# Mutating a nanobody against a bacterial aldo/keto reductase

Target, a bacterial aldo/keto reductase: MSFKDKIIGRLGFGTAPLGNMFRALSDEEAAETVEAAWQQGIRFFDTAPLYGAGLSESRLGEALAKYKRSEYTLSTKVGRPISDELHAAPRAGAFGLGNQNKMLTDYSADATMRSIDGSLERLKTDRLDLVFVHDVAQDAHGDEWIEHFNIARKGAFKALSRLKEEGVIKGWGWA

Starting nanobody, numbered sequentially rather than by an antibody scheme: DVQLQASGGGSVQAGGSLRLSCVASQNAPRFVLAGWYRQVPGSQRERVALIAKDITSYAGSVEGRFTISRDNAKNSIYLQMNNLKPEDSAVYYCRAIYRGLYWGQGTQVTVSS

All structures and effects were computed, and none was confirmed by experiment.

## K to L at position 53

This CDR2 mutation was expected to reduce affinity greatly. Binder K53 had formed a salt bridge with target E165 and rested against target R162 and E166. Leucine cannot make that charge pair, which may have mattered in this background, but the mutant had no reliable binding mode to inspect. The starting design remained the parent.

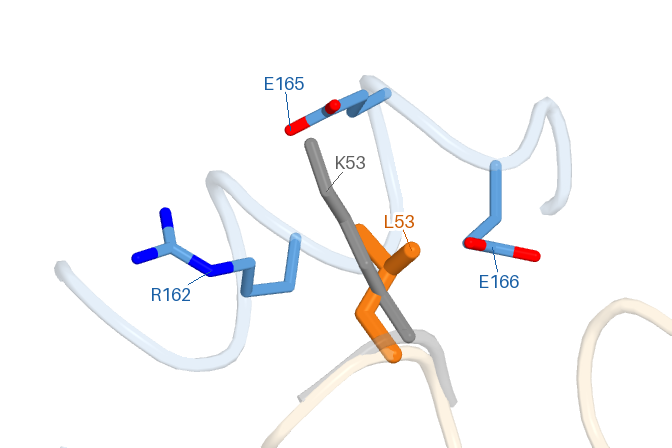
K to L at position 53, with the old side chain in gray, the new one in orange and target R162, E165 and E166 in blue. In every panel, a dashed line is a polar contact in that particular model; the description keeps to bonds found in a majority of the models.

## V to W at position 32, L to W at 50, D to Q at 54, G to R at 100

Predicted affinity decreased sharply with these four mutations. In the parent, V32 lay against target E166 and V168, L50 covered target M113, R114 and D117, D54 paired with target R162, and G100 made a backbone hydrogen bond to target D126. Two bulky tryptophans or the lost charge could have been responsible, but the mutant's placement was uncertain. It was dropped.

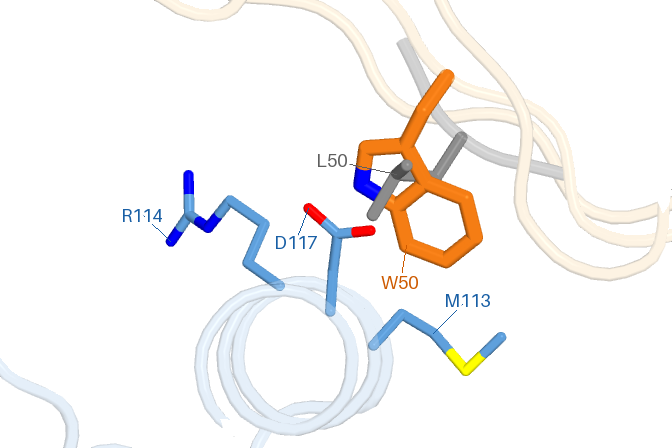
L to W at position 50, beside target M113, R114 and D117.

## L to I at position 50, D to Y at 54, S to A at 57, L to Y at 101

This mutant was predicted to bind much more weakly and was discarded. It gave up the CDR2 groups behind two polar contacts, the D54 salt bridge to target R162 and the S57 hydrogen bond to target D110. It also reshaped binder L50 and enlarged L101, a CDR3 residue that had only grazed the target. No dependable complex emerged to show which change mattered.

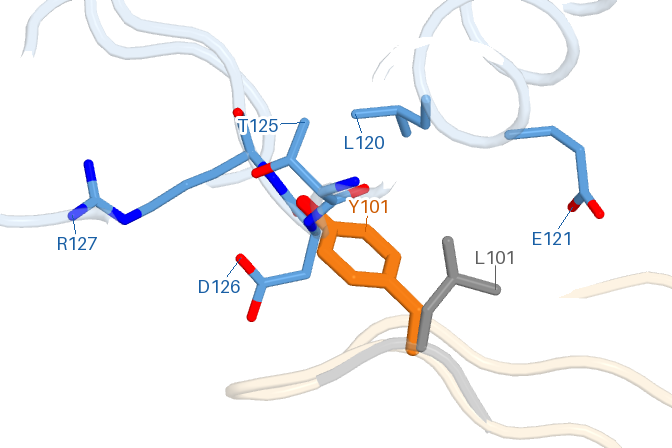
L to Y at position 101, overlaid on the parent's pose near target L120, E121, T125, D126 and R127.

## R to E at position 30

The predicted effect of this CDR1 charge reversal was negative. Binder R30 had formed a salt bridge with target E166, whereas glutamate put a like charge beside it. The bridge from binder R70 to the same residue also disappeared. Repulsion and lost pairing plausibly explained the result, and the parent was retained.

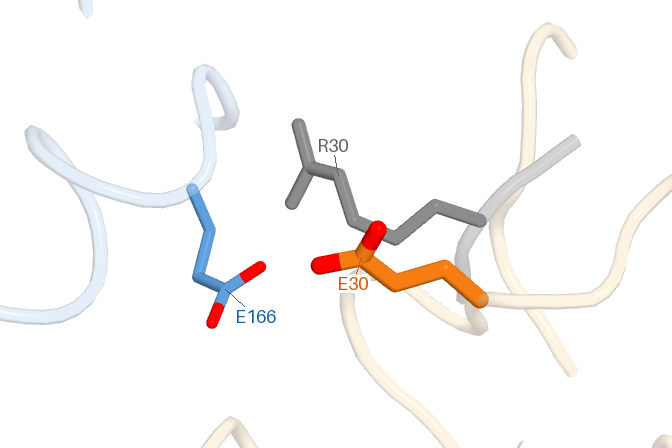
R to E at position 30, next to target E166.

## I to L at position 55, Y to V at 98

Predicted affinity increased with this pair. In CDR2, L55 kept the isoleucine's contacts with target M113, K158 and R162 and added target A159, suggesting that leucine's branching fitted this helical surface better. In CDR3, Y98 had brushed target D126, while valine made no lasting contact. Neither mutation was tested alone, and both passed into the new parent.

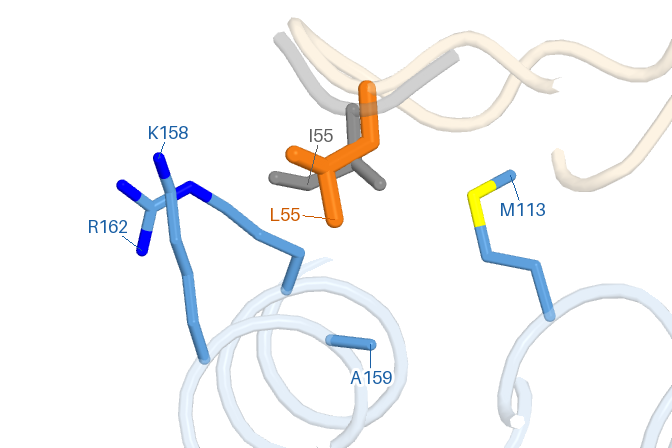
I to L at position 55, among target M113, K158, A159 and R162.

## I to W at position 51

With this CDR2 mutation, predicted binding was greatly reduced. Old and new side chains both only skimmed target M113, but binder L33 lost its packing against target D117, as did binder K53 against target E166. The large ring may have displaced neighbouring binder residues. Isoleucine stayed.

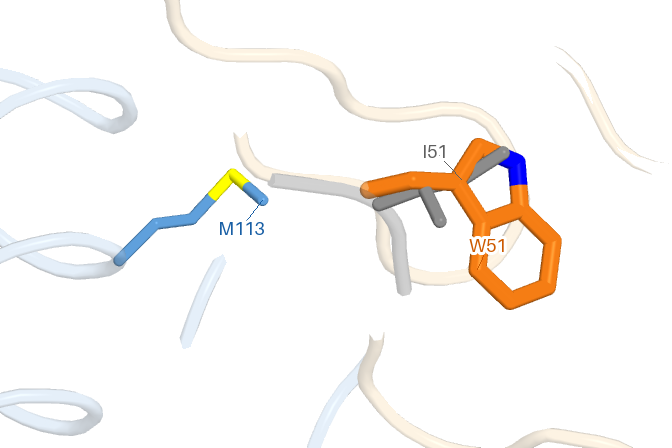
I to W at position 51, near target M113.

## L to K at position 33, L to Q at 50

Together these mutations were expected to reduce affinity severely. The parent's L33, in CDR1, had leaned on target D117, and its L50 on target M113, R114 and D117. Polar replacements probably suited this close packing poorly, although the mutant could not be placed with confidence. Both leucines were kept.

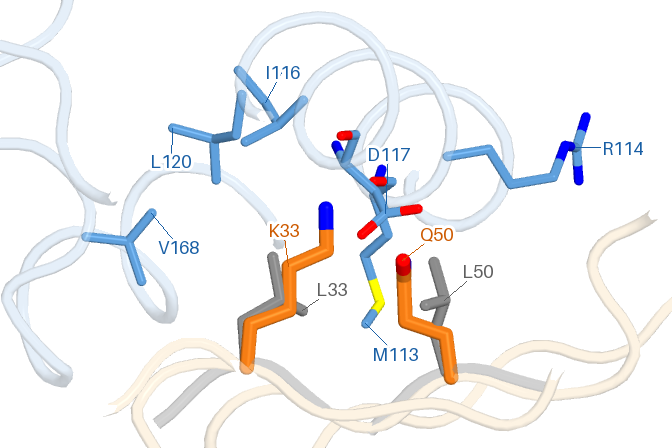
L to K at position 33 and L to Q at 50, overlaid on the parent's pose with target M113, R114, I116, D117, L120 and V168.

## V to K at position 32

The mutant was predicted to bind more tightly and became the parent. Valine in CDR1 had packed against target E166 and V168, whereas lysine made only glancing contact with target E166, G167 and V168. The contacts did not explain the gain, though a positive charge near the acidic target E166 may have helped.

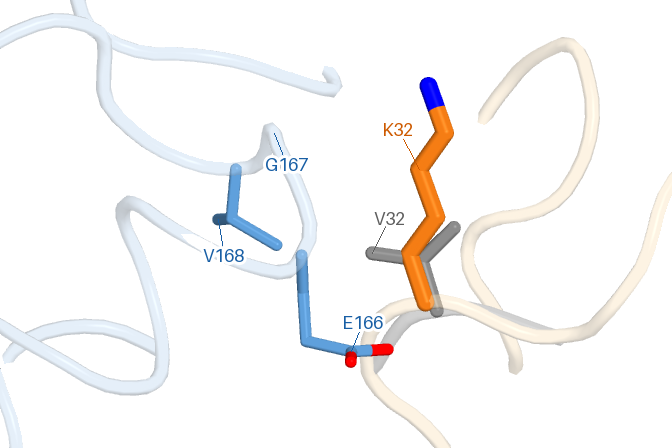
V to K at position 32, beside target E166, G167 and V168.

## R to K at position 30, F to Y at 31, L to N at 33, R to H at 95

The predicted effect of this set was strongly negative, so the parent stood. In CDR1, R30 had paired with target E166, F31 had grazed it, and L33 had rested on target D117. In CDR3, R95 had held target D117 through a salt bridge and a hydrogen bond to its backbone. A shorter, mostly neutral histidine would struggle to do the same, but the modelled complex was too uncertain to confirm this.

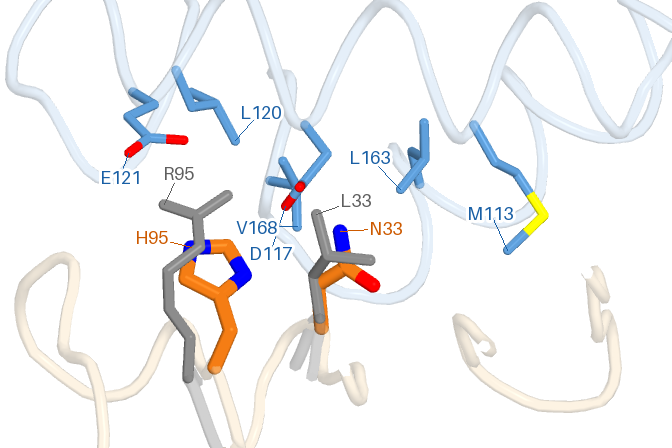
L to N at position 33 and R to H at 95, with target M113, D117, L120, E121, L163 and V168.

## A to S at position 34, L to Y at 50, K to L at 53, L to I at 101

This combination was expected to enhance affinity, and all four mutations entered the parent. Binder Y50 preserved the leucine's packing and added a hydrogen bond to target D117. Binder L53 lacked the salt bridge to target E165 but lay against target R162, E165 and E166, with a backbone hydrogen bond to the last. Binder I101 settled onto target L120 and D126, where leucine had only brushed D126. In CDR1, S34, like the alanine, made no steady contact.

Elsewhere, binder K32 gained packing against target V168, and binder L33 reached target M113 and made a backbone hydrogen bond to target E166. Salt bridges from binder R30 to target E166 and from binder R47 to target D117 were lost. No single mutation could be credited. Leucine at 53 had fared very poorly alone in the starting design, so its effect apparently depended on the surrounding sequence.

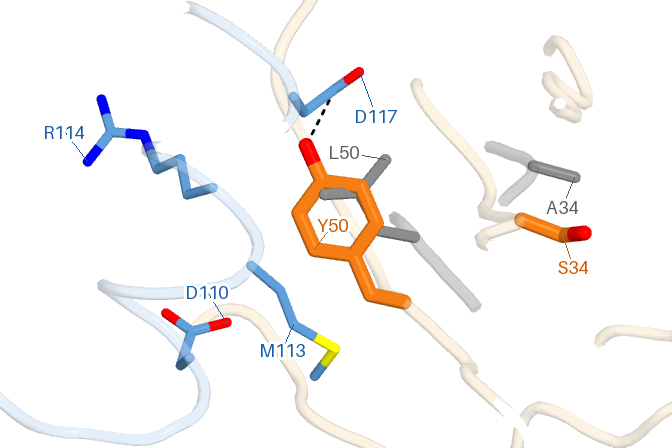
L to Y at position 50 and A to S at 34, with target D110, M113, R114 and D117.

## K to Y at position 32, D to Y at 54

Predicted affinity fell steeply with the two tyrosines, and neither was kept. Binder K32 had lain against target E166 and V168, and binder D54 had paired with target R162. Exchanging charges for rings may have cost both attraction and fit, though no trustworthy binding mode was found.

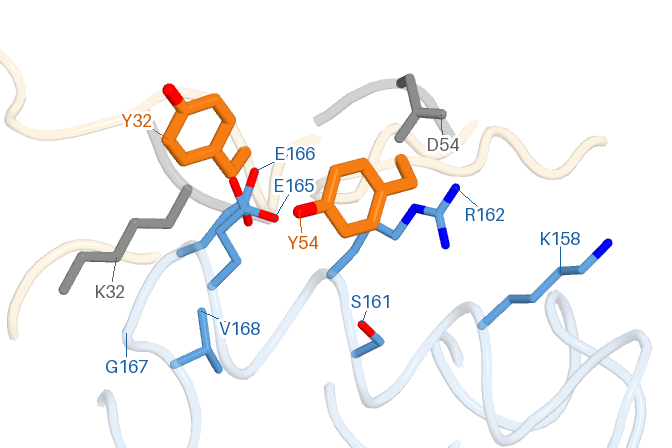
K to Y at position 32 and D to Y at 54, overlaid on the parent's pose with target K158, S161, R162, E165, E166, G167 and V168.

## Y to L at position 50

Predicted binding was essentially unchanged by this reversion. Leucine still covered target M113, R114 and D117, without the hydrogen bond to D117. Framework residue R47 switched its salt bridge from target D110 to D117, and binder D54 gained packing against target R162. The tyrosine's hydrogen bond therefore seemed dispensable, or was compensated. The parent kept Y50.

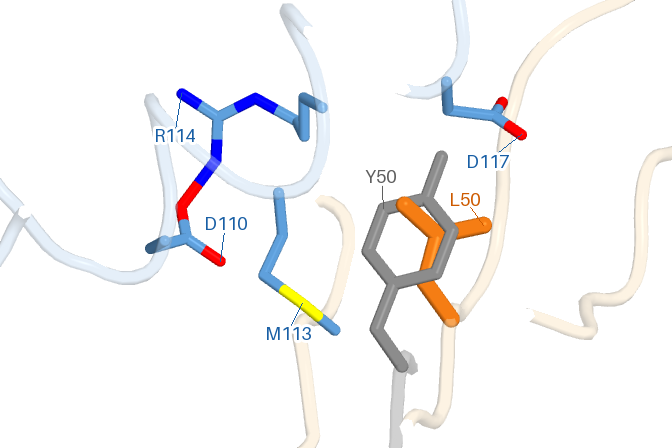
Y to L at position 50, beside target D110, M113, R114 and D117.

## K to V at position 32, L to Y at 33, S to H at 57, R to Q at 95

A large decrease in predicted affinity followed these mutations, which were set aside. In the parent, K32 contacted target E166 and V168, L33 nestled against target M113 and L163, S57 hydrogen-bonded to target D110, and R95 paired with target D117. Crowding at 33 or 57 and the loss of two positive charges were all possible causes, since the mutant's position was unresolved.

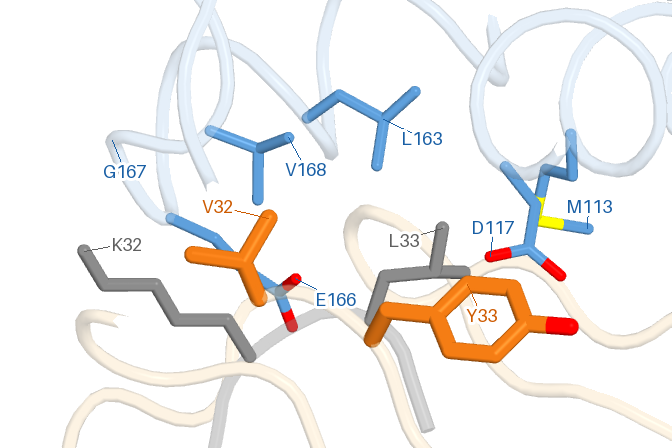
L to Y at position 33 and K to V at 32, overlaid on the parent's pose with target M113, D117, L163, E166, G167 and V168.

## F to Y at position 31, L to F at 53, D to E at 54, Y to M at 58

This mutant was predicted to bind far more weakly and was not carried forward. Binder F31 and Y58 had only light contact with target E166 and D110, respectively, while L53 and D54 both engaged target R162. Glutamate preserved the charge at 54, so side-chain size in CDR2 may have mattered. Without a credible complex, that remained a guess.

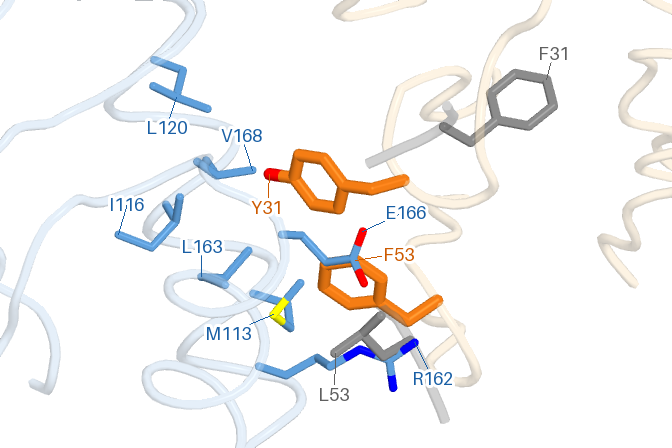
L to F at position 53 and F to Y at 31, with target M113, I116, L120, R162, L163, E166 and V168.

## F to Q at position 31, L to S at 53, L to I at 55, G to S at 100

Predicted binding was much reduced by this set, leaving the parent in place. Serine removed most of the binder side chain that had lain along target R162, E165 and E166, and isoleucine at 55 had previously missed target A159. Binder G100 may also have needed glycine's flexibility for its backbone hydrogen bond to target D126, while F31 was peripheral. The mutant was not modelled reliably enough to test these ideas.

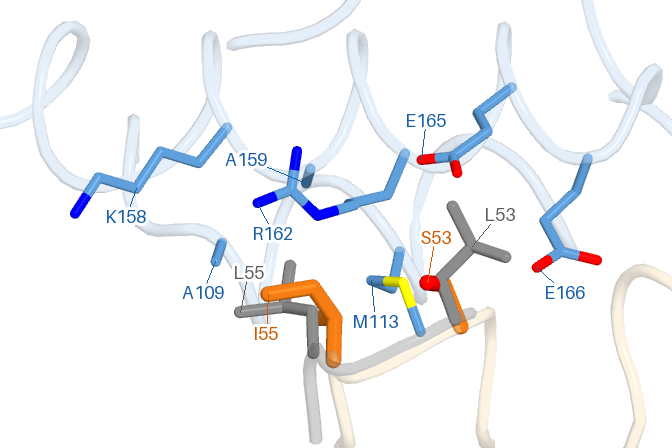
L to I at position 55 and L to S at 53, with target A109, M113, K158, A159, R162, E165 and E166.

## K to I at position 32

On its own, this mutation had a strongly negative predicted effect. Binder K32 had rested against target E166 and V168, and the isoleucine mutant gave no well-defined complex. Since lysine had also outperformed valine, this site appeared to prefer a flexible, positive side chain to a branched hydrophobic one. Lysine was retained.

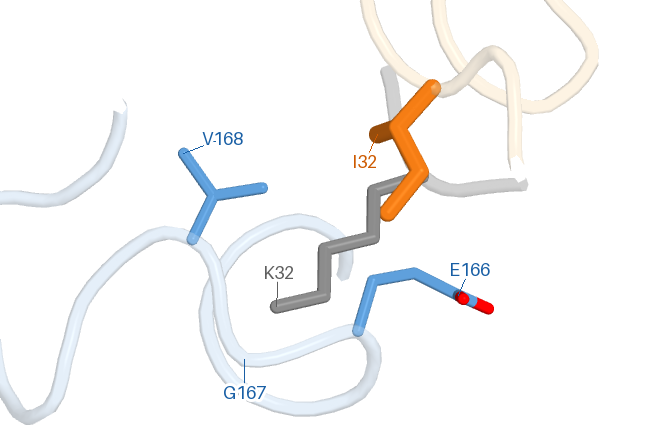
K to I at position 32, near target E166, G167 and V168.

## The final design and what the predictions favored

The best design overall: DVQLQASGGGSVQAGGSLRLSCVASQNAPRFKLSGWYRQVPGSQRERVAYIALDLTSYAGSVEGRFTISRDNAKNSIYLQMNNLKPEDSAVYYCRAIVRGIYWGQGTQVTVSS

It was predicted to bind far more tightly than the starting nanobody. It carried V to K at position 32, A to S at 34, L to Y at 50, K to L at 53, I to L at 55, Y to V at 98 and L to I at 101.

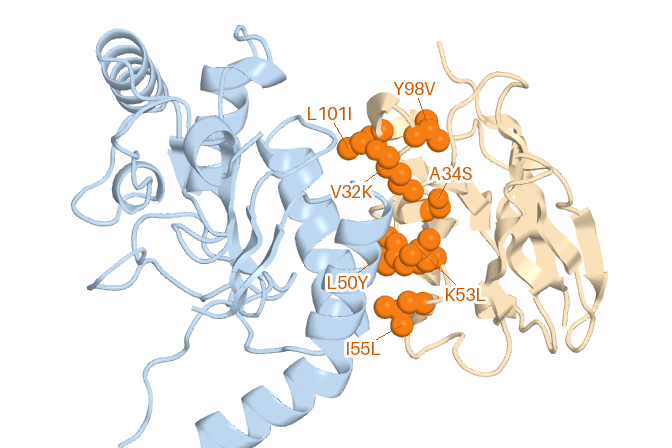
The final complex, with the target in pale blue, the binder in pale orange and the side chains that differ from the start as orange spheres.

The predictions favored a binder that packed nonpolar side chains against the target's helices. Leucines at 33, 53 and 55 covered the surface around target M113, A159, R162 and L163, and either leucine or tyrosine served at 50. In CDR3, I97 met target V168, and I101 met target L120 and D126.

Around this packing, the favored design matched the target's charges: lysine at 32 and arginine at 70 near target E166, aspartate at 54 for target R162, and arginine at 95 for target D117. Binder Y37, S57 and G100 supplied hydrogen bonds to target D117, D110 and D126, respectively. Most of these preferences rested on modelled contacts and grouped mutations, with the most direct evidence at positions 32 and 50.

The predictions argued against an acid at 30, valine or isoleucine at 32, tryptophan at 51, and leucine at 53 as a lone change to the starting design. Every combination that replaced binder L33, D54 or R95 was also expected to bind far more weakly.